# Fitting a minibinder to a Vibrio MarR regulator

How can a small protein grip a surface that mixes long, positively charged side chains with hydrophobic groups and exposed backbone? Each polar group it covers gives up water and needs a replacement partner. That is the problem posed by this site on a MarR family winged helix-turn-helix transcriptional regulator from Vibrio.

Target sequence: MNRNSLEQQIAHLTQSIRENISKDLIKRGITLTFYQSLVLFRVAEKTPCTAHDVVVTTKKDKAQITRLVNDLIAIGYLDREPNPADKRQLLLTLTAEGQECYEEIRAIRQKISEKMTQGIAPEQQQQMLSWIQVMENNLSH

Starting binder: GLEELEREAMEAAQRFIEKYATPEEREKMREILKEGRIEYLYAAAFLFDDYIDDMDPDEVSPEFLAELYEARRKSLAYLREAA

Predicted structure:
Amino acid sequence: MNRNSLEQQIAHLTQSIRENISKDLIKRGITLTFYQSLVLFRVAEKTPCTAHDVVVTTKKDKAQITRLVNDLIAIGYLDREPNPADKRQLLLTLTAEGQECYEEIRAIRQKISEKMTQGIAPEQQQQMLSWIQVMENNLSH
Amino acid sequence: GLEELEREAMEAAQRFIEKYATPEEREKMREILKEGRIEYLYAAAFLFDDYIDDMDPDEVSPEFLAELYEARRKSLAYLREAA
């Protein structure tokens, strides 16, 4: 297809980012899949965090997020805890081992972010973010 | 050594892909192999991650699960050492 279209170029960039993250996970001996690593990252970045909070950012359905969360619990990186403010709700928290893995994932993502934005001034990066937000809003409505 | 890890990774990944992948996935992997074994094994690892992240393990055979995880384990072991 025509690789000059904006939609196709964004898709290609997204895949490149994913591949770079996954390669760095492997090099560090982190055996999480890409989406397992993303879920761990999202839980660490959001306080408090529920499974619903994770669904919004990953494009996986609720059943898939439940399985990814269960995988991370089985690995020993996440726990579920009751929400003291709402007993109907479960919160996701990192274990000590999960926190250590998150720090490595954060370092990987920071390195890739710096690499991909080389030569783009901070003001231009902010403009790009605003254009992405406009495009996301257009697709929502 | 590293040569043995490469051979084990290639054998397991190729066997899995020939047995279970779609025709489109198999053709894509054949094209990637022309670029090299490292490129092939990274692409295989990404494909295995997709299978793991997208599947319902209760709806696939135990043989598929065992072979998927073994192929992934061998691929990652080689790729980590080759890095």

All structures and binding changes here are computational predictions, not observations. Each variant edits the parent, meaning the best binder so far.

## Variant 1

Problem: The binder's loop residue Asp56 grazes target Arg67. Does D56E make the binder stick better?

Solution: No, predicted binding stays roughly level. Glu56 finds no steady partner, suggesting a peripheral position, although binder Asp54 gains a hydrogen bond to target Gln64.

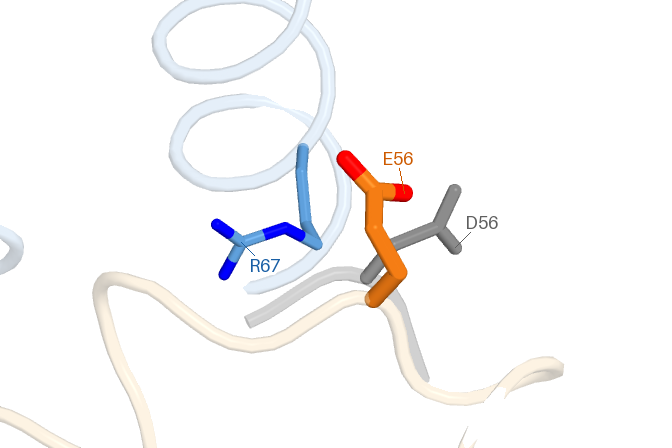
D56E near target Arg67, with the old side chain gray, the new one orange and target residues blue. Dashes in these pictures mark polar contacts in a single prediction; the text follows the consensus of the predictions, so the two can differ.

## Variant 2

Problem: In binder helix 3, Asp49 and Ile52 touch target Thr33, and Asp49 hydrogen-bonds to the Phe34 backbone. The binder's terminal Ala83 touches target Lys27. What consequence do D49P, I52T and A83D have together?

Solution: Predicted binding becomes far weaker, with no reliable docking. Proline may disrupt the helix, but no edit can be blamed individually.

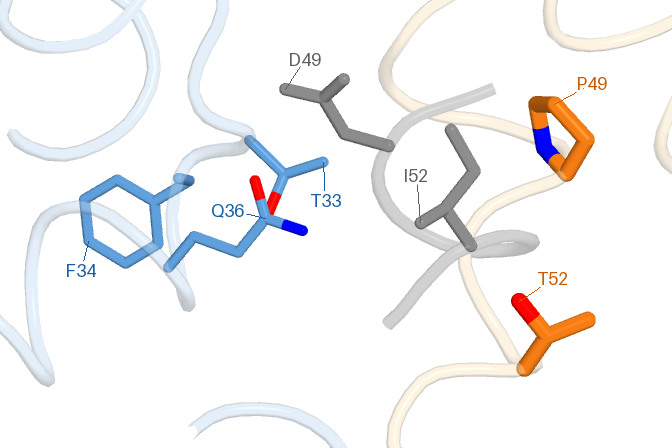
D49P and I52T overlaid on the parent's pose, beside target Thr33 and Phe34.

## Variant 3

Problem: Leu76, in binder helix 4, rests on target Ile26 and Thr31. Is L76M likely to gain or lose affinity?

Solution: Likely neither; predicted affinity holds. Methionine keeps both contacts, so either hydrophobic side chain seems adequate.

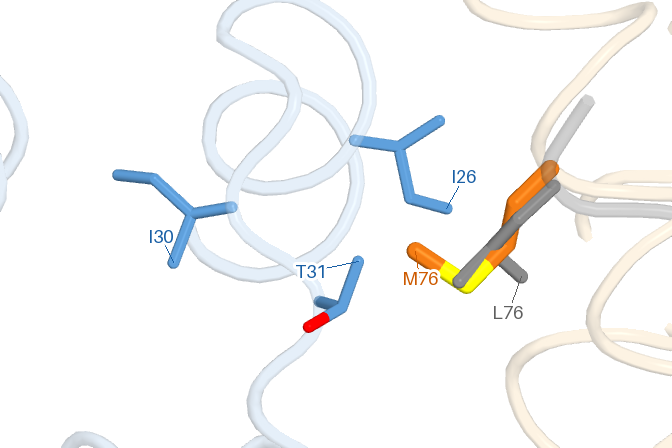
L76M with target Ile26 and Thr31.

## Variant 4

Problem: Arg72, in binder helix 4, hydrogen-bonds to the backbone of target Thr31 and Leu32. Does R72V help or harm binding?

Solution: It harms predicted binding severely, and no dependable pose emerges. Valine's short hydrocarbon side chain cannot supply those bonds, which probably anchor the binder.

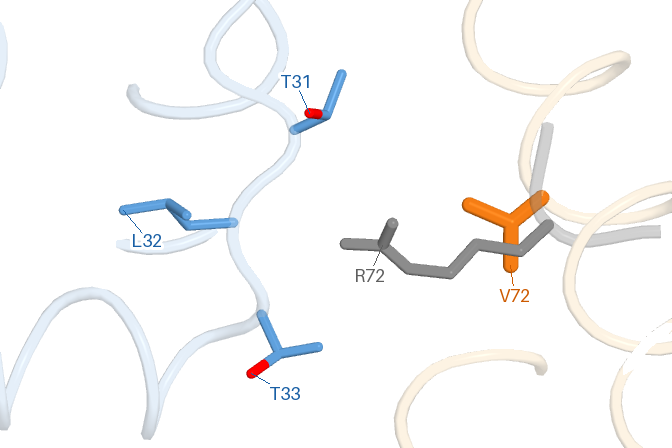
R72V overlaid on the parent's pose, beside target Thr31, Leu32 and Thr33.

## Variant 5

Problem: Binder Asp49 touches target Thr33 and bonds to the Phe34 backbone. Explain what D49N does to binding.

Solution: It impairs predicted binding. Asn49 still touches Thr33 but loses the bond, probably because an amide accepts hydrogen bonds less strongly than a carboxylate. Binder Arg72 also loses its bond to target Leu32.

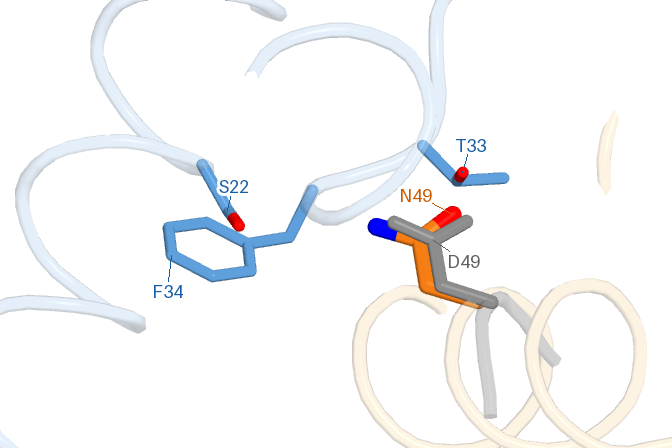
D49N with target Thr33 and Phe34.

## Variant 6

Problem: Asp53, in binder helix 3, touches and hydrogen-bonds to target Thr33 and the backbone of Tyr35. Does D53F make the binder stick better?

Solution: Yes, predicted binding improves, and this becomes the parent. Phe53 lies against target Tyr35, Lys60, Gln64 and Leu68, and its backbone bonds to Gln64. Binder Asp50 gains a bond to target Tyr35, while binder Asp54 loses its salt bridge to target Lys60. Covering this broader, partly hydrophobic patch apparently outweighs the lost polar contacts.

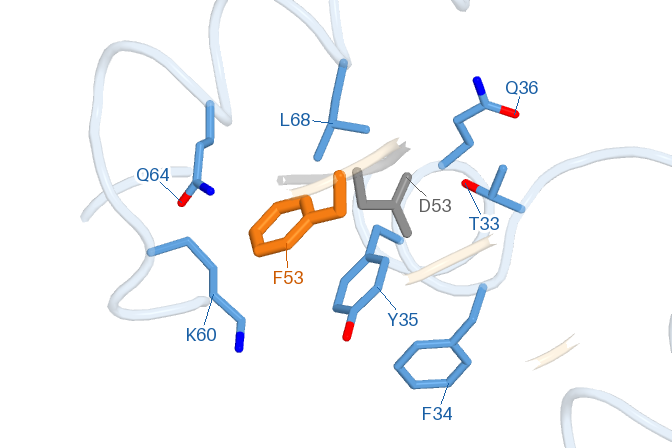
D53F with target Tyr35, Lys60, Gln64 and Leu68.

## Variant 7

Problem: Binder Arg72 now touches target Thr33 besides bonding to the Thr31 and Leu32 backbone. What consequence does R72M have?

Solution: Modelled binding becomes much weaker, and docking is uncertain. Methionine offers reach without hydrogen-bond donors, so length alone seems insufficient.

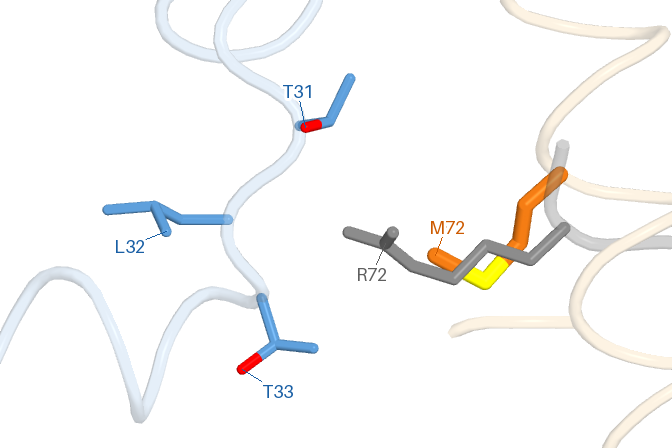
R72M overlaid on the parent's pose, beside target Thr31, Leu32 and Thr33.

## Variant 8

Problem: Leu79, in binder helix 4, leans on target Ile26. Is L79A likely to gain or lose affinity?

Solution: It is predicted to lose a great deal, with no trustworthy pose. Alanine is probably too small to cover Ile26, and may also loosen the binder's own packing.

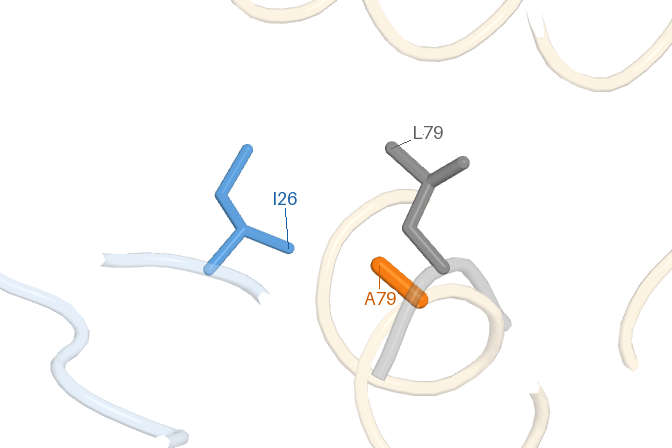
L79A overlaid on the parent's pose, beside target Ile26.

## Variant 9

Problem: Arg80, late in binder helix 4, touches target Gly29. Does R80H help or harm?

Solution: It helps predicted binding and is carried forward. His80 keeps that contact and hydrogen-bonds to the backbone of target Lys27 and Gly29. The compact ring seems well placed for backbone exposed where a target helix ends.

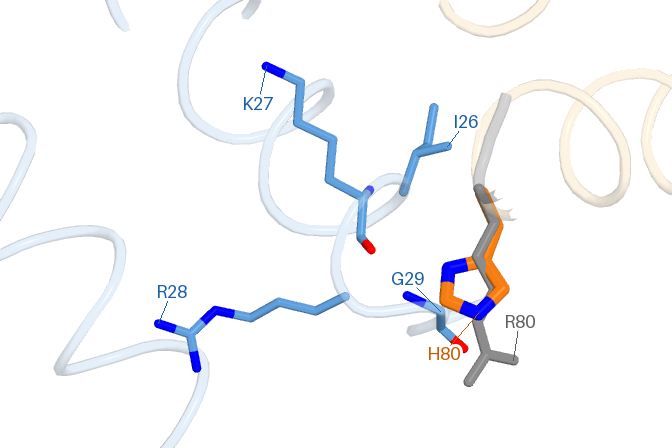
R80H with target Lys27 and Gly29.

## Variant 10

Problem: Binder His80 bonds to target Lys27 and Gly29 and rests on the latter. Explain what H80N does.

Solution: It impairs computed binding. Asn80 bonds to the backbone of target Ile26 and Lys27 but leaves Gly29, suggesting that the ring's fit matters alongside hydrogen bonding.

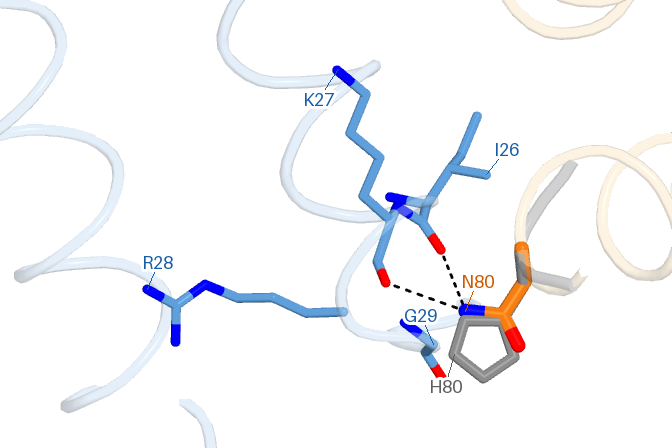
H80N with target Ile26, Lys27 and Gly29.

## Variant 11

Problem: Ile52, in binder helix 3, touches target Thr33. Does I52P make the binder stick better?

Solution: No, predicted binding is far worse. Pro52 leaves Thr33, and its backbone bonds to target Arg67, which binder Met55 releases. Binder Leu76 also loses target Thr31. Proline lacks a backbone NH and probably distorts the helix.

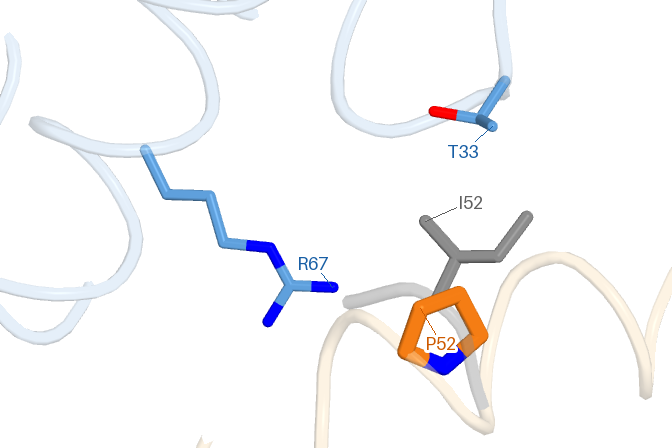
I52P with target Thr33 and Arg67.

## Variant 12

Problem: The binder's loop residue Met55 bonds through its backbone to target Arg67. What consequence does M55Y have?

Solution: Predicted binding is essentially unchanged. Tyr55 keeps the bond and lies against Arg67 while binder Pro57 loses that contact, perhaps an even trade. New bonds from binder Asp54 to target Gln64 and binder His80 to target Ile26 bring no evident benefit.

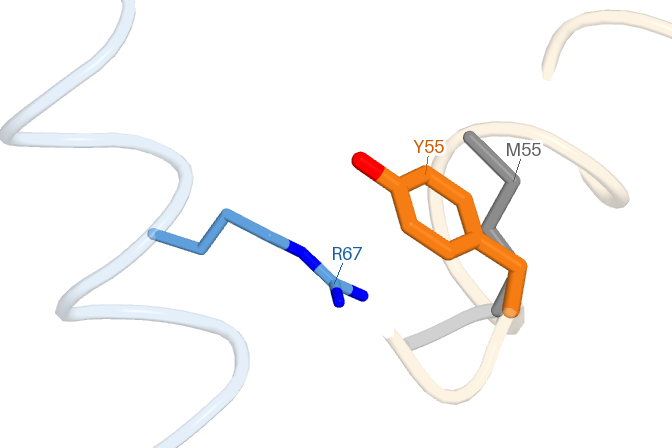
M55Y with target Arg67.

## Variant 13

Problem: Asp54, ending binder helix 3, only brushes target Gln64. Is D54N likely to gain or lose affinity?

Solution: Neither, by prediction. Asn54 brushes Gln64 too, and with the salt bridge to target Lys60 already gone, the charge seems dispensable.

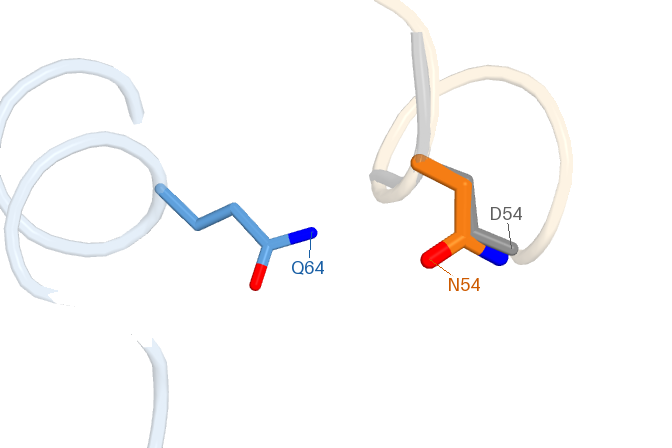
D54N with target Gln64.

## Variant 14

Problem: In binder helix 3, Phe46 covers target Glu19, Ser22 and Lys23; Asp50 bonds to target Arg18 and Tyr35; and Phe53 fills the patch by target Leu68. Do F46W, D50F and F53H together help or harm?

Solution: They harm predicted binding greatly, leaving no credible pose. Added bulk, a lost salt bridge and a more polar ring could each contribute.

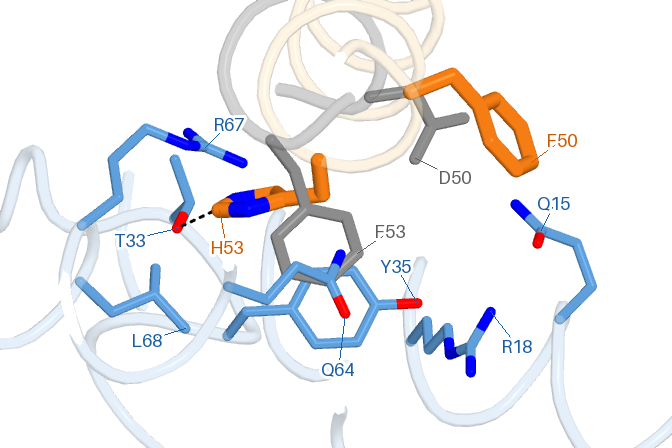
D50F and F53H with target Arg18, Tyr35, Gln64 and Leu68.

## Variant 15

Problem: Binder Asp50 forms a salt bridge with target Arg18 and a hydrogen bond with Tyr35. Explain what D50N does.

Solution: It impairs predicted binding. Asn50 retains only a hydrogen bond to Arg18, and binder Phe46 loses its backbone bond to that arginine. The negative charge appears to organize this cluster.

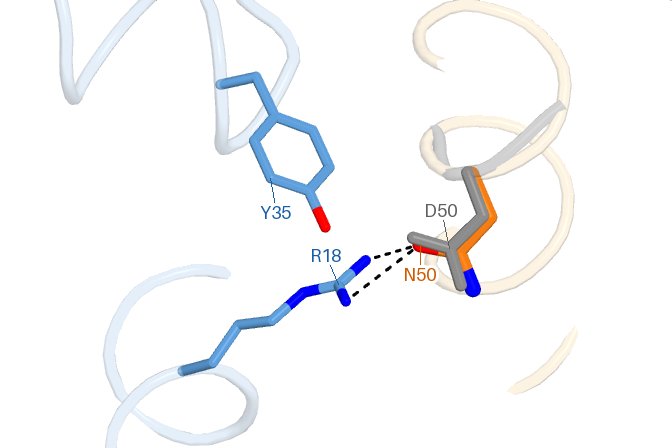
D50N with target Arg18 and Tyr35.

## Variant 16

Problem: Binder Asp54 makes glancing contact with target Gln64. Does D54A make the binder stick better?

Solution: No, modelled binding stays about where it was. Ala54 is similarly marginal, so even polarity seems optional here.

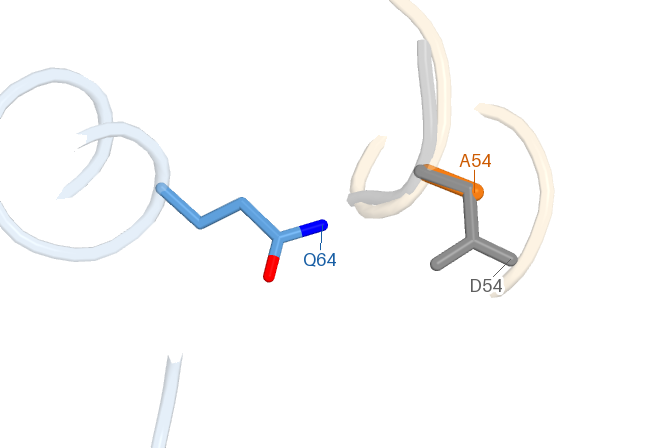
D54A with target Gln64.

## Variant 17

Problem: Binder Phe46 covers target Glu19, Ser22 and Lys23, and its backbone bonds to Arg18. What consequence does F46K have?

Solution: Predicted binding becomes far weaker. Lys46 touches only Glu19, and the binder shifts, pulling its Asp49 off target Thr33 and Phe34. A new salt bridge from binder Asp58 to target Arg67 does not compensate. The flat ring probably seats the helix as a flexible, charged chain cannot.

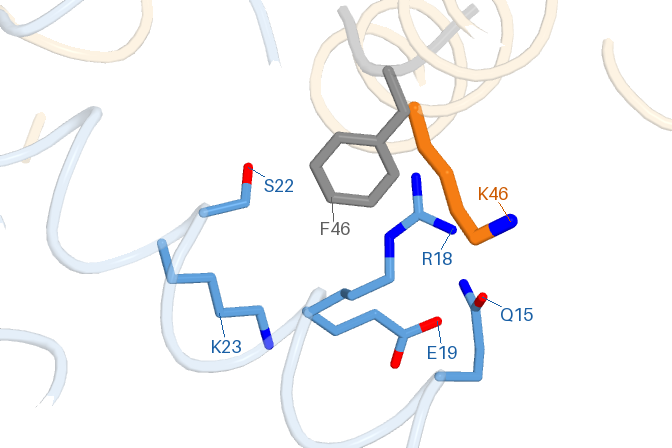
F46K with target Glu19, Ser22 and Lys23.

## Variant 18

Problem: Binder Asp49 and Arg72 grip the target backbone at Thr31, Leu32 and Phe34, while binder Asp54 skims target Gln64. Are D49E, D54S and R72A together likely to gain or lose affinity?

Solution: A large loss is predicted, with docking unresolved. Earlier single edits make removing Arg72 a plausible cause, but glutamate's extra length at 49 could also matter.

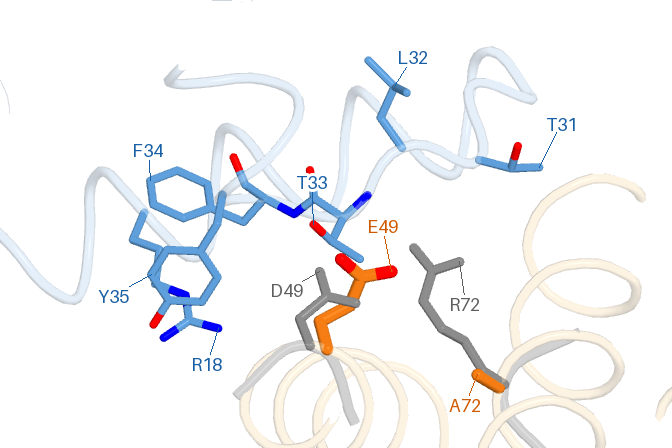
D49E and R72A overlaid on the parent's pose, beside target Thr31, Leu32, Thr33 and Phe34.

## Variant 19

Problem: The binder's Met55 backbone and Pro57 contact target Arg67; the binder's Glu67, in helix 4, has no steady target partner. Do M55Y, P57R and E67L together help or harm?

Solution: They help predicted binding, and all are kept. Tyr55 retains the backbone bond, Arg57 brings a like charge near target Arg67, and Leu67 makes no lasting target contact. Bonds to target Gln64 and Ile26 reappear, as with M55Y alone, which changed little. These contacts do not explain the gain, and no single edit earns the credit.

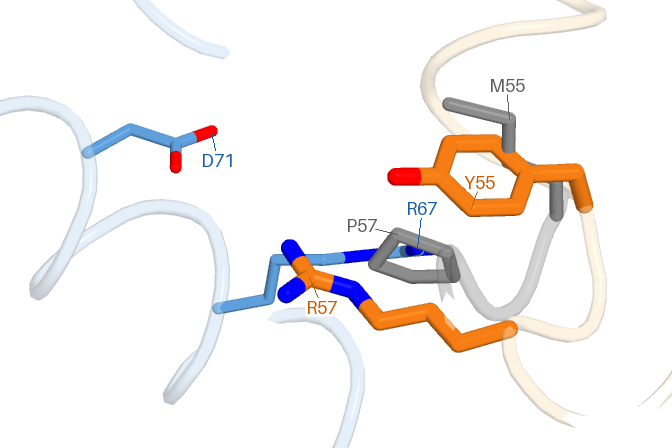
M55Y and P57R with target Arg67 and Asp71.

## What this target wants

The best design is variant 19, carrying D53F, M55Y, P57R, E67L and R80H. It is predicted to bind far better than the start, with a confidently modelled interface.

Final binder: GLEELEREAMEAAQRFIEKYATPEEREKMREILKEGRIEYLYAAAFLFDDYIFDYDRDEVSPEFLALLYEARRKSLAYLHEAA

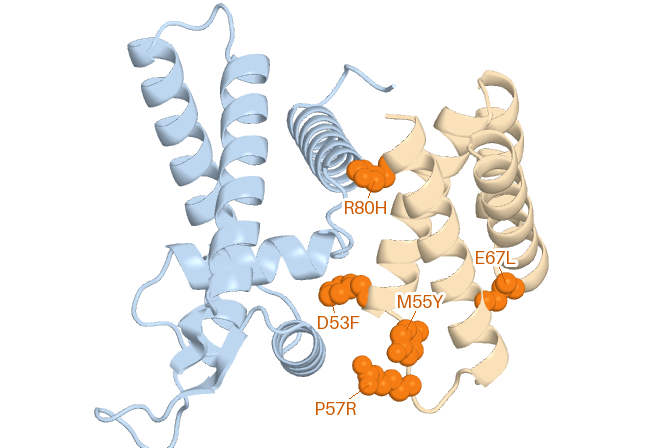
The final complex, with the target pale blue, the binder pale orange and changed side chains as orange spheres.

The predictions favor hydrophobic cover combined with well-placed polar anchors. On binder helix 3, they favor Phe46 over target Glu19, Ser22 and Lys23, and Phe53 between target Tyr35 and Leu68. They also favor negative charge on binder Asp49, for the target's Phe34 backbone, and on binder Asp50, for target Arg18.

On binder helix 4, Arg72 and His80 supply hydrogen bonds to exposed target backbone, while Leu79 and either leucine or methionine at 76 cover target Ile26. Binder positions 54, 55 and 56 tolerate the single edits tried.

The predictions argue against proline at binder position 52, lysine at 46, neutralizing Asp49 or Asp50, shrinking Leu79 or His80, and replacing Arg72 with a nonpolar side chain.